Scientist: The target is a DUF1697 domain-containing protein from Tenacibaculum: MKTYIILLRGINVSGKNKLPMVALRKLLETLGFENISTYIQSGNIALSASMAKEEIATTIADGIRNSFAYEVPVFVYSVEEWKDLIQRSPFRDKEEKQQYFTFLSQNITMSEMEGFAKNDTFLIIEDVVYVNVIDGYGNSKLSTLFFENKLNVKATTRNFNTTIKLLELATNINE

The starting design is a 64-residue minibinder: QLTEDEKLDALIFKTFMKYFRIYIRRRGIKNIEDATWDDYDAFTAEFYRDHDYPDDLIELALKQ

Where do they meet?

Colleague: The binder's first helix lies against target Met21 and Val22 and reaches toward Gly138. Its second runs past target Ile40, Tyr100, Tyr137, Thr144 and Asn159. All structures and outcomes here are computed predictions, not measurements.

Scientist: Does the first trial, R27N+I32L+E46S+R49Q, weaken or strengthen binding?

Colleague: It weakens predicted binding, so the starting design stays. Binder Arg27 and Glu46 hydrogen-bond to the target's Tyr137–Asn139 stretch, and their shorter replacements lose touch. That probably outweighs Leu32 settling against target Ser14 and Gln49 retaining the old contacts, though no edit is isolated.

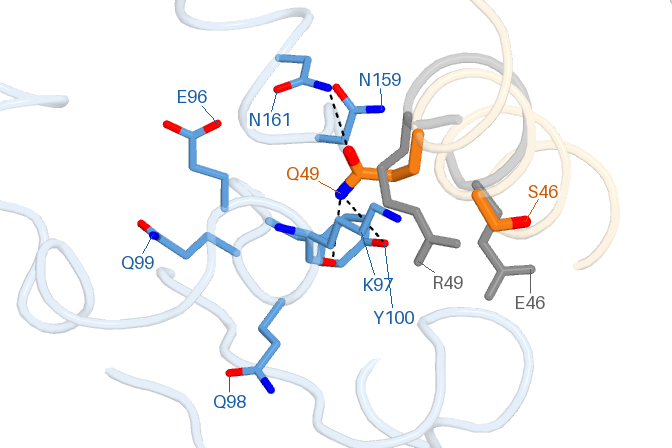
R49Q and E46S near target Lys97, Tyr100 and Asn159, with old side chains gray, new ones orange and target residues blue. Each close-up shows one of several predicted models, with close polar atoms joined by dashes; the text follows the consensus of the predictions, so the two can differ.

Scientist: Does R49N give the target a stronger partner?

Colleague: Yes, a stronger one is predicted, and it becomes the best design so far. The small amide keeps the hydrogen bond to target Tyr100 and adds one to Asn159. Binder Asp50 also gains a salt bridge with target Lys97, perhaps helped by removing a positive charge beside that lysine.

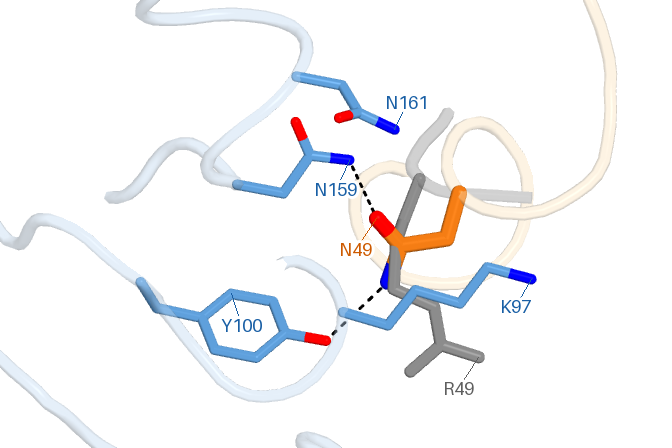
R49N with target Lys97, Tyr100, Asn159 and Asn161.

Scientist: Would you keep or drop D9E+D41E?

Colleague: Keep it; predicted binding improves, and both edits carry forward. Each acid grows by one carbon. In the first helix, Glu9 still hydrogen-bonds to the backbone of target Met21 and Val22, and now also rests against Pro20. In the second, Glu41 reaches beyond target Thr144 to Thr156, Thr157 and a salt bridge with Arg158. Either edit could be responsible.

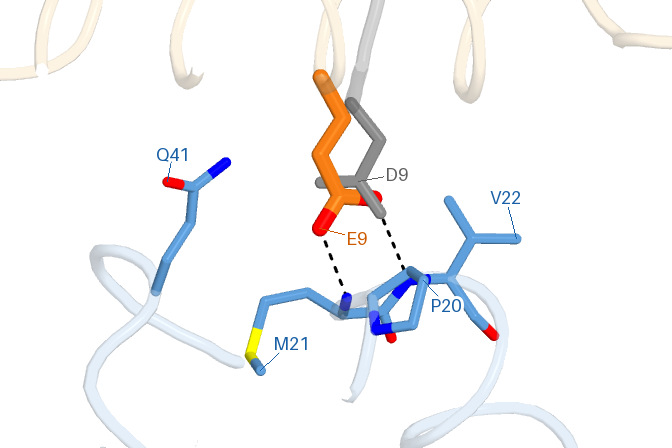
D9E with target Pro20, Met21 and Val22.

Scientist: Does K14R+I32V undermine what the best design so far does well?

Colleague: No, it keeps pace in the prediction, but isn't adopted. Neither basic residue at binder position 14 holds a lasting contact, and in the binder's loop valine meets target Ser14 as isoleucine does.

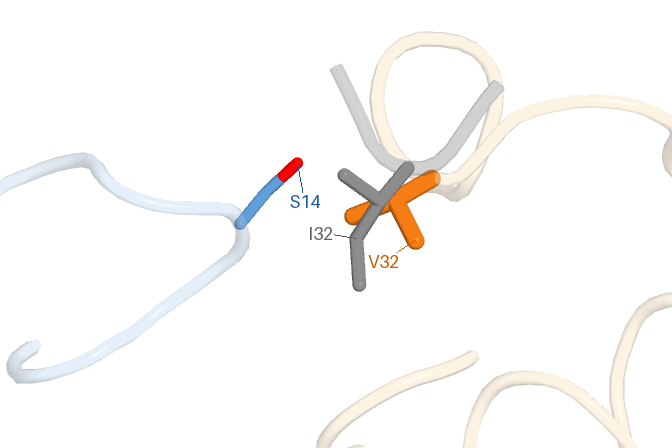
I32V beside target Ser14.

Scientist: Does E9N weaken or strengthen binding?

Colleague: It weakens it in the model. Binder Asn9 only grazes target Val22, and the backbone hydrogen bonds disappear. Those exposed backbone groups, at the start of a target helix, likely suit a carboxylate better than a short, neutral amide.

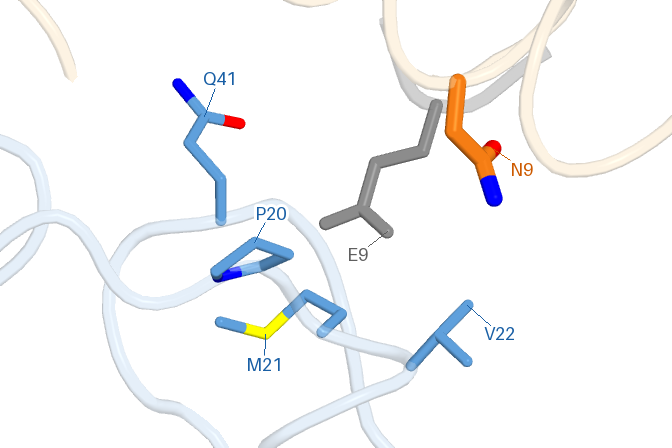
E9N with target Pro20, Met21 and Val22.

Scientist: Does D5E+E9M+E41T+A42S make a stronger partner?

Colleague: No, a far weaker one is predicted, with no reliable placement on the target. The edits remove the carboxylates of binder Glu9 and Glu41, make Ala42 polar beside target Tyr137, and lengthen the peripheral Asp5. Losing the acids is a plausible cause, but there are no trustworthy new contacts to examine.

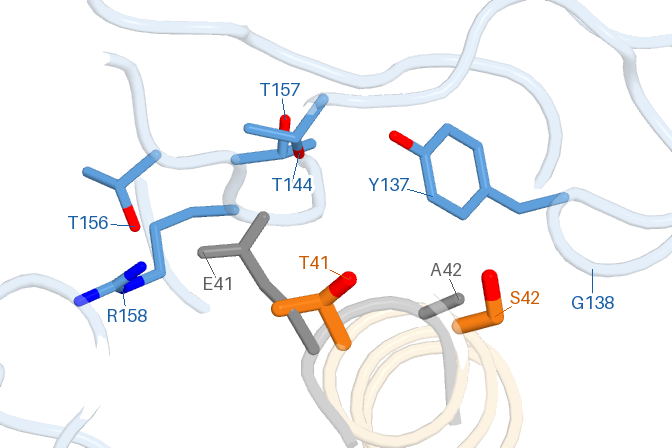
E41T and A42S laid onto the earlier design's pose, near target Tyr137, Thr144 and Arg158.

Scientist: Keep or drop E6D?

Colleague: Drop it; predicted binding suffers. Binder Asp6 still touches target Val22, but nearby Glu9 lets go of target Pro20 and Met21 and pairs with Arg25. The shorter side chain may shift how this end of the first helix sits.

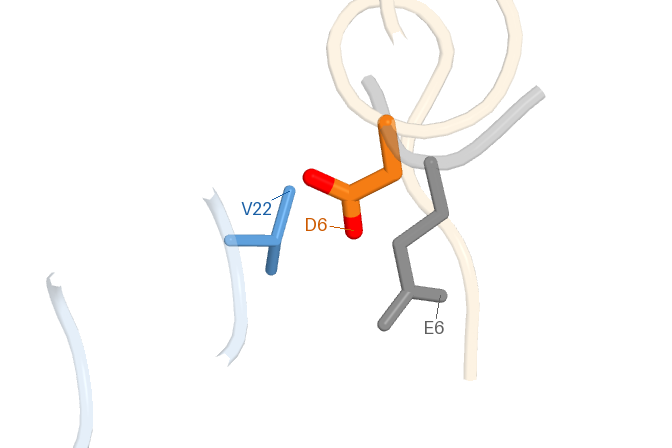
E6D beside target Val22.

Scientist: Does A45Y undermine the best design so far?

Colleague: Yes, it is predicted to. In the second helix, Ala45 touches target Tyr100 and hydrogen-bonds through its backbone to Asn159. Tyrosine spreads further, over target Tyr137, Thr157 and Arg158, but trades that bond for one to the Thr157 backbone. Binder Asp38 also loses its bond to target Leu145. The rigid ring may fit only by displacing its neighbors.

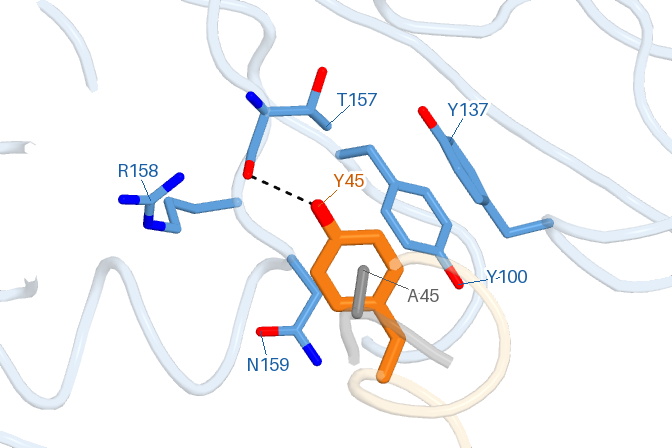
A45Y among target Tyr100, Tyr137 and Thr157–Asn159.

Scientist: Does E9L+F13D+Y23I+Y40L weaken or strengthen binding?

Colleague: The model says it weakens it. Binder Leu9 cannot make glutamate's hydrogen bonds, and Ile23 loses a faint contact with target Gly138. Binder Asp13 hydrogen-bonds to target Gln41 where phenylalanine packed, while Leu40 still meets target Val13. Given E9N, I suspect position 9.

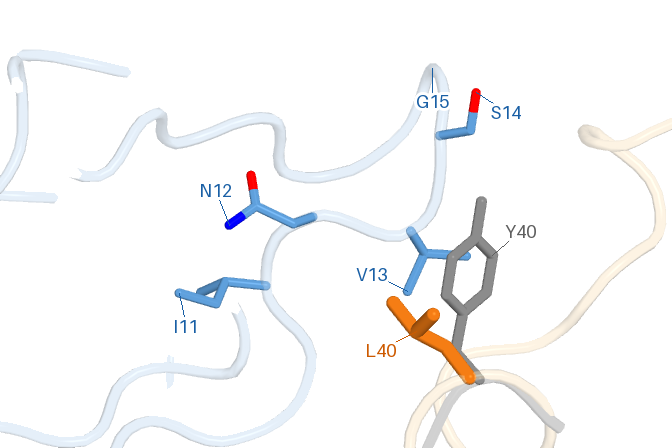
Y40L beside the target's Ile11–Gly15 stretch.

Scientist: Does F13A+F20S+Y40L+E41Y give a stronger partner?

Colleague: No, a much weaker one in the prediction, and its position is uncertain. The binder gives up aromatic rings facing target Gln41, Ser14 and Val13, along with the acid that pairs with target Arg158. Its own helix packing might suffer too, but the causes can't be separated.

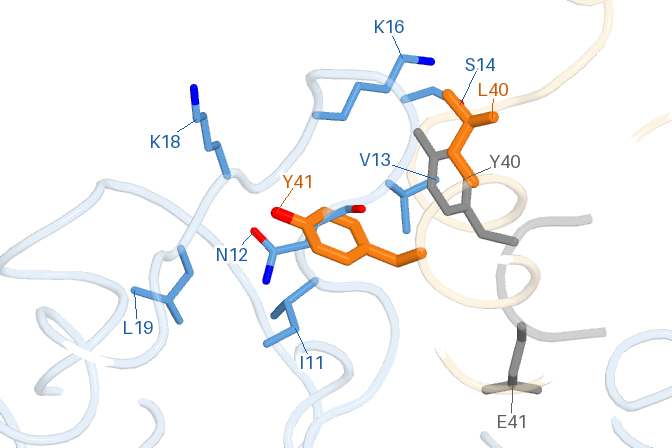
E41Y and Y40L laid onto the earlier design's pose, near target Asn12, Val13 and Ser14.

Scientist: Would you keep E9Y?

Colleague: Drop it; modelled binding falls. Binder Tyr9 leans on target Pro20 but makes no hydrogen bonds to Met21 or Val22, and binder Glu6 loses its contact with Val22. Bulk apparently doesn't replace the carboxylate.

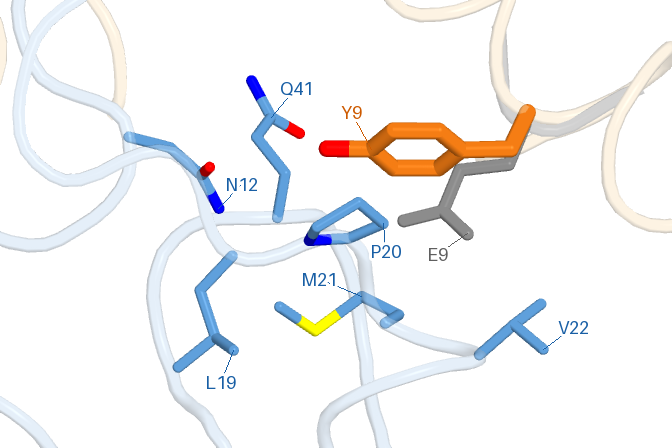
E9Y with target Pro20, Met21 and Val22.

Scientist: Does I32V+W37E+D38E+A45M undermine what already works?

Colleague: No, it builds on it in the prediction, becoming the best design so far. Binder Met45 covers the same target patch as Tyr45 did, yet keeps the backbone bond to Asn159, perhaps because it is flexible. Binder Glu38 hydrogen-bonds to target Ser143 instead of Leu145, and Val32 stays against Ser14. Of the tryptophan's contacts, binder Glu37 keeps only target Val13, while Glu41 withdraws from Thr156 and Thr157. Methionine is an attractive explanation, but it isn't isolated.

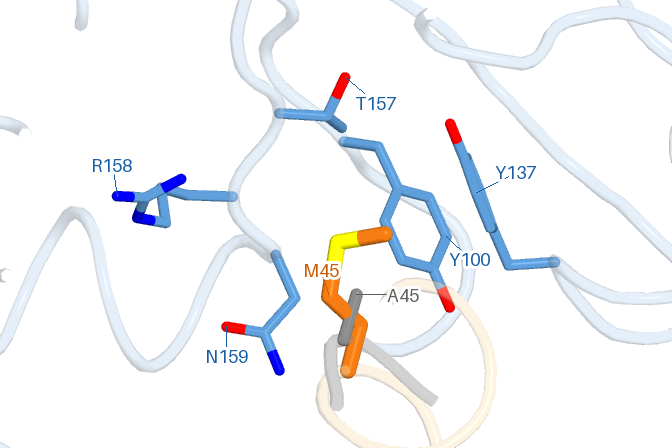
A45M among target Tyr100, Tyr137 and Thr157–Asn159.

Scientist: On this new background, does E9Y weaken or strengthen binding?

Colleague: It weakens predicted binding again. The ring now touches both target Pro20 and Met21, but the backbone hydrogen bonds are still missing, which suggests they matter more than the packing.

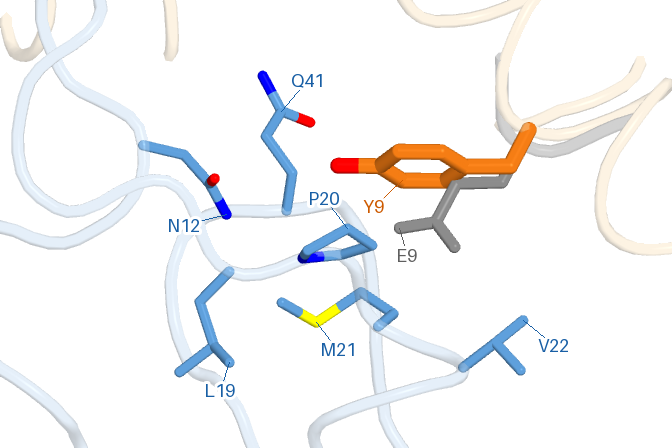
E9Y with the target's Leu19–Val22 stretch.

Scientist: Does E41D give a stronger partner?

Colleague: No, an equivalent one is predicted, so Glu41 stays. By now that binder residue holds only target Thr144. Aspartate loses the bond without evident cost, so it seems dispensable in this design.

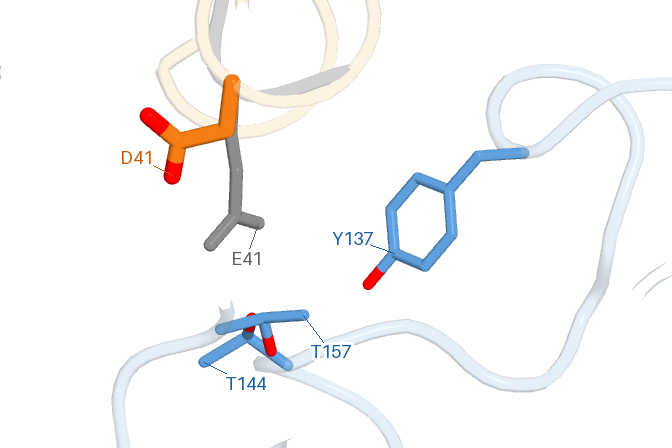
E41D near target Tyr137, Thr144 and Thr157.

Scientist: Keep or drop Y48Q?

Colleague: Drop it; predicted binding suffers badly. Binder Gln48, late in the second helix, still touches target Ile40, but its backbone no longer bonds to Asn161. Further away, binder Arg27 releases target Gly138 and Asn139, and Ala42 leaves Tyr137. The ring may seat the whole helix against the target.

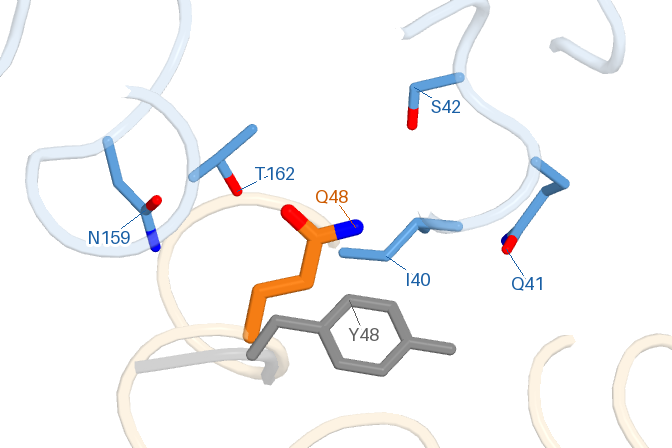
Y48Q near target Ile40, Gln41 and Asn159.

Scientist: Does E38P undermine the best design so far?

Colleague: No, it holds level in the model, and Glu38 stays. Proline gives up the contacts with target Ser143 and Leu145, so these appear to contribute little. Its location near the start of a helix, where proline is often tolerated, may help.

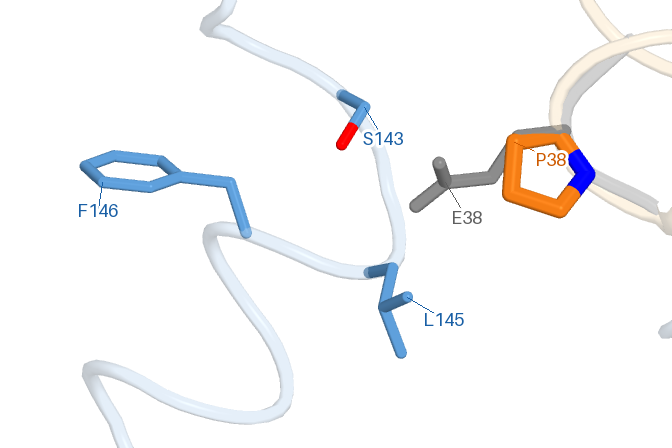
E38P near target Ser143, Leu145 and Phe146.

Scientist: Does E9Q+R27L+A35V+E46S weaken or strengthen binding?

Colleague: Predicted binding weakens. Binder Gln9 abandons target Met21 and Val22 for the backbone of Thr38 and Ile40. Binder Leu27 and Ser46 lose the target's Gly138 region, echoing the first trial. A new backbone bond from binder Val35 to target Ser14 evidently doesn't compensate.

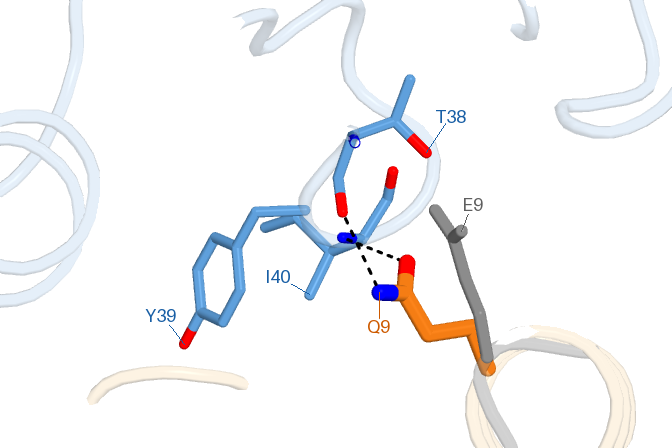
E9Q near target Thr38, Tyr39 and Ile40, with the old binder laid onto the new pose.

Scientist: Does Y40F+T44F+Y48L+N49W make a stronger partner?

Colleague: No, a far weaker one is predicted. Binder Phe44 packs against target Ile40 and Ser42, and Trp49 spreads from target Glu96 to Asn161. But Trp49 loses asparagine's hydrogen bonds, Phe40 loses the bond to target Asn12, and Leu48 loses the backbone bond to Asn161. Hydrophobic surface seems a poor trade for these bonds, though Tyr48's removal alone might explain much of the drop.

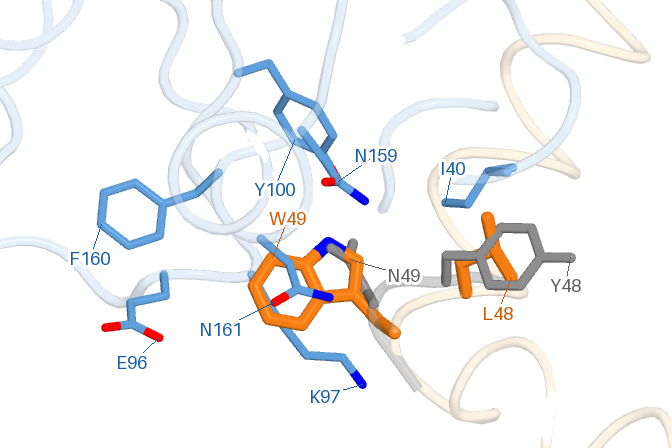
N49W and Y48L near target Ile40, Lys97, Tyr100 and Asn159.

Scientist: Keep or drop Y23V+A42E+T44R+E46L?

Colleague: Drop it; predicted binding falls sharply, and no dependable pose emerges. Binder Leu46 cannot make glutamate's bonds to the target backbone, and Val23 removes a ring near target Gly138. Large charged residues also replace binder Ala42, against target Tyr137, and Thr44, near target Ile40. Crowding is possible, but unconfirmed.

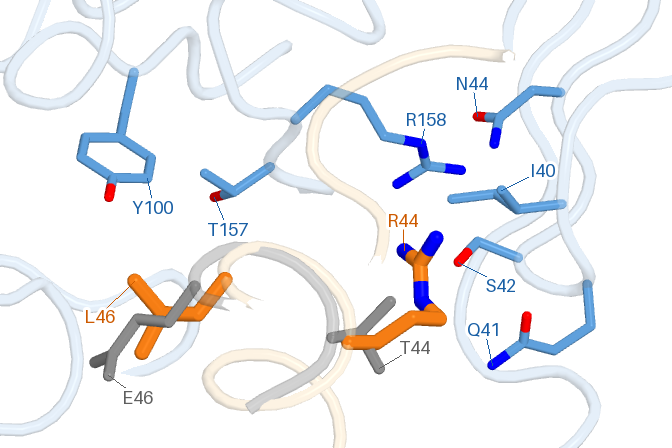
E46L and T44R laid onto the earlier design's pose, near target Ile40, Tyr100 and Arg158.

Scientist: Which design comes out best overall?

Colleague: The one carrying D9E+I32V+W37E+D38E+D41E+A45M+R49N. It is predicted to bind far better than the start, with a confidently modelled interface: QLTEDEKLEALIFKTFMKYFRIYIRRRGIKNVEDATEEDYEAFTMEFYNDHDYPDDLIELALKQ

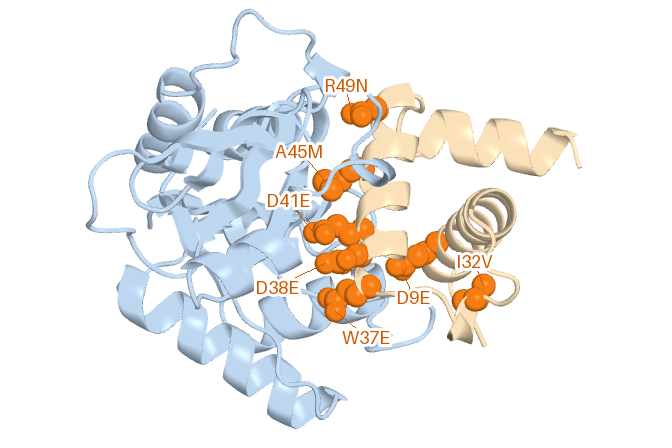
The final complex, with the target pale blue, the binder pale orange and side chains that differ from the start as orange spheres.

Scientist: So what does this target want from a binder?

Colleague: The predictions favor glutamate at binder position 9, bonding to the backbone of target Met21 and Val22, with another at position 6. They favor tyrosine at 48 against target Ile40, and asparagine at 49 between target Lys97, Tyr100 and Asn159. With less certainty, since the evidence comes from combined edits, they favor Arg27 and Glu46 gripping the target's Gly138 region, and flexible methionine at 45 beside target Tyr100 and Tyr137.

Binder positions 14, 32, 38 and 41 tolerate the particular swaps that came out level. The predictions argue against neutral residues at 9, a shorter acid at 6, tyrosine at 45, losing the ring at 48, and trading hydrogen bonds for bulk.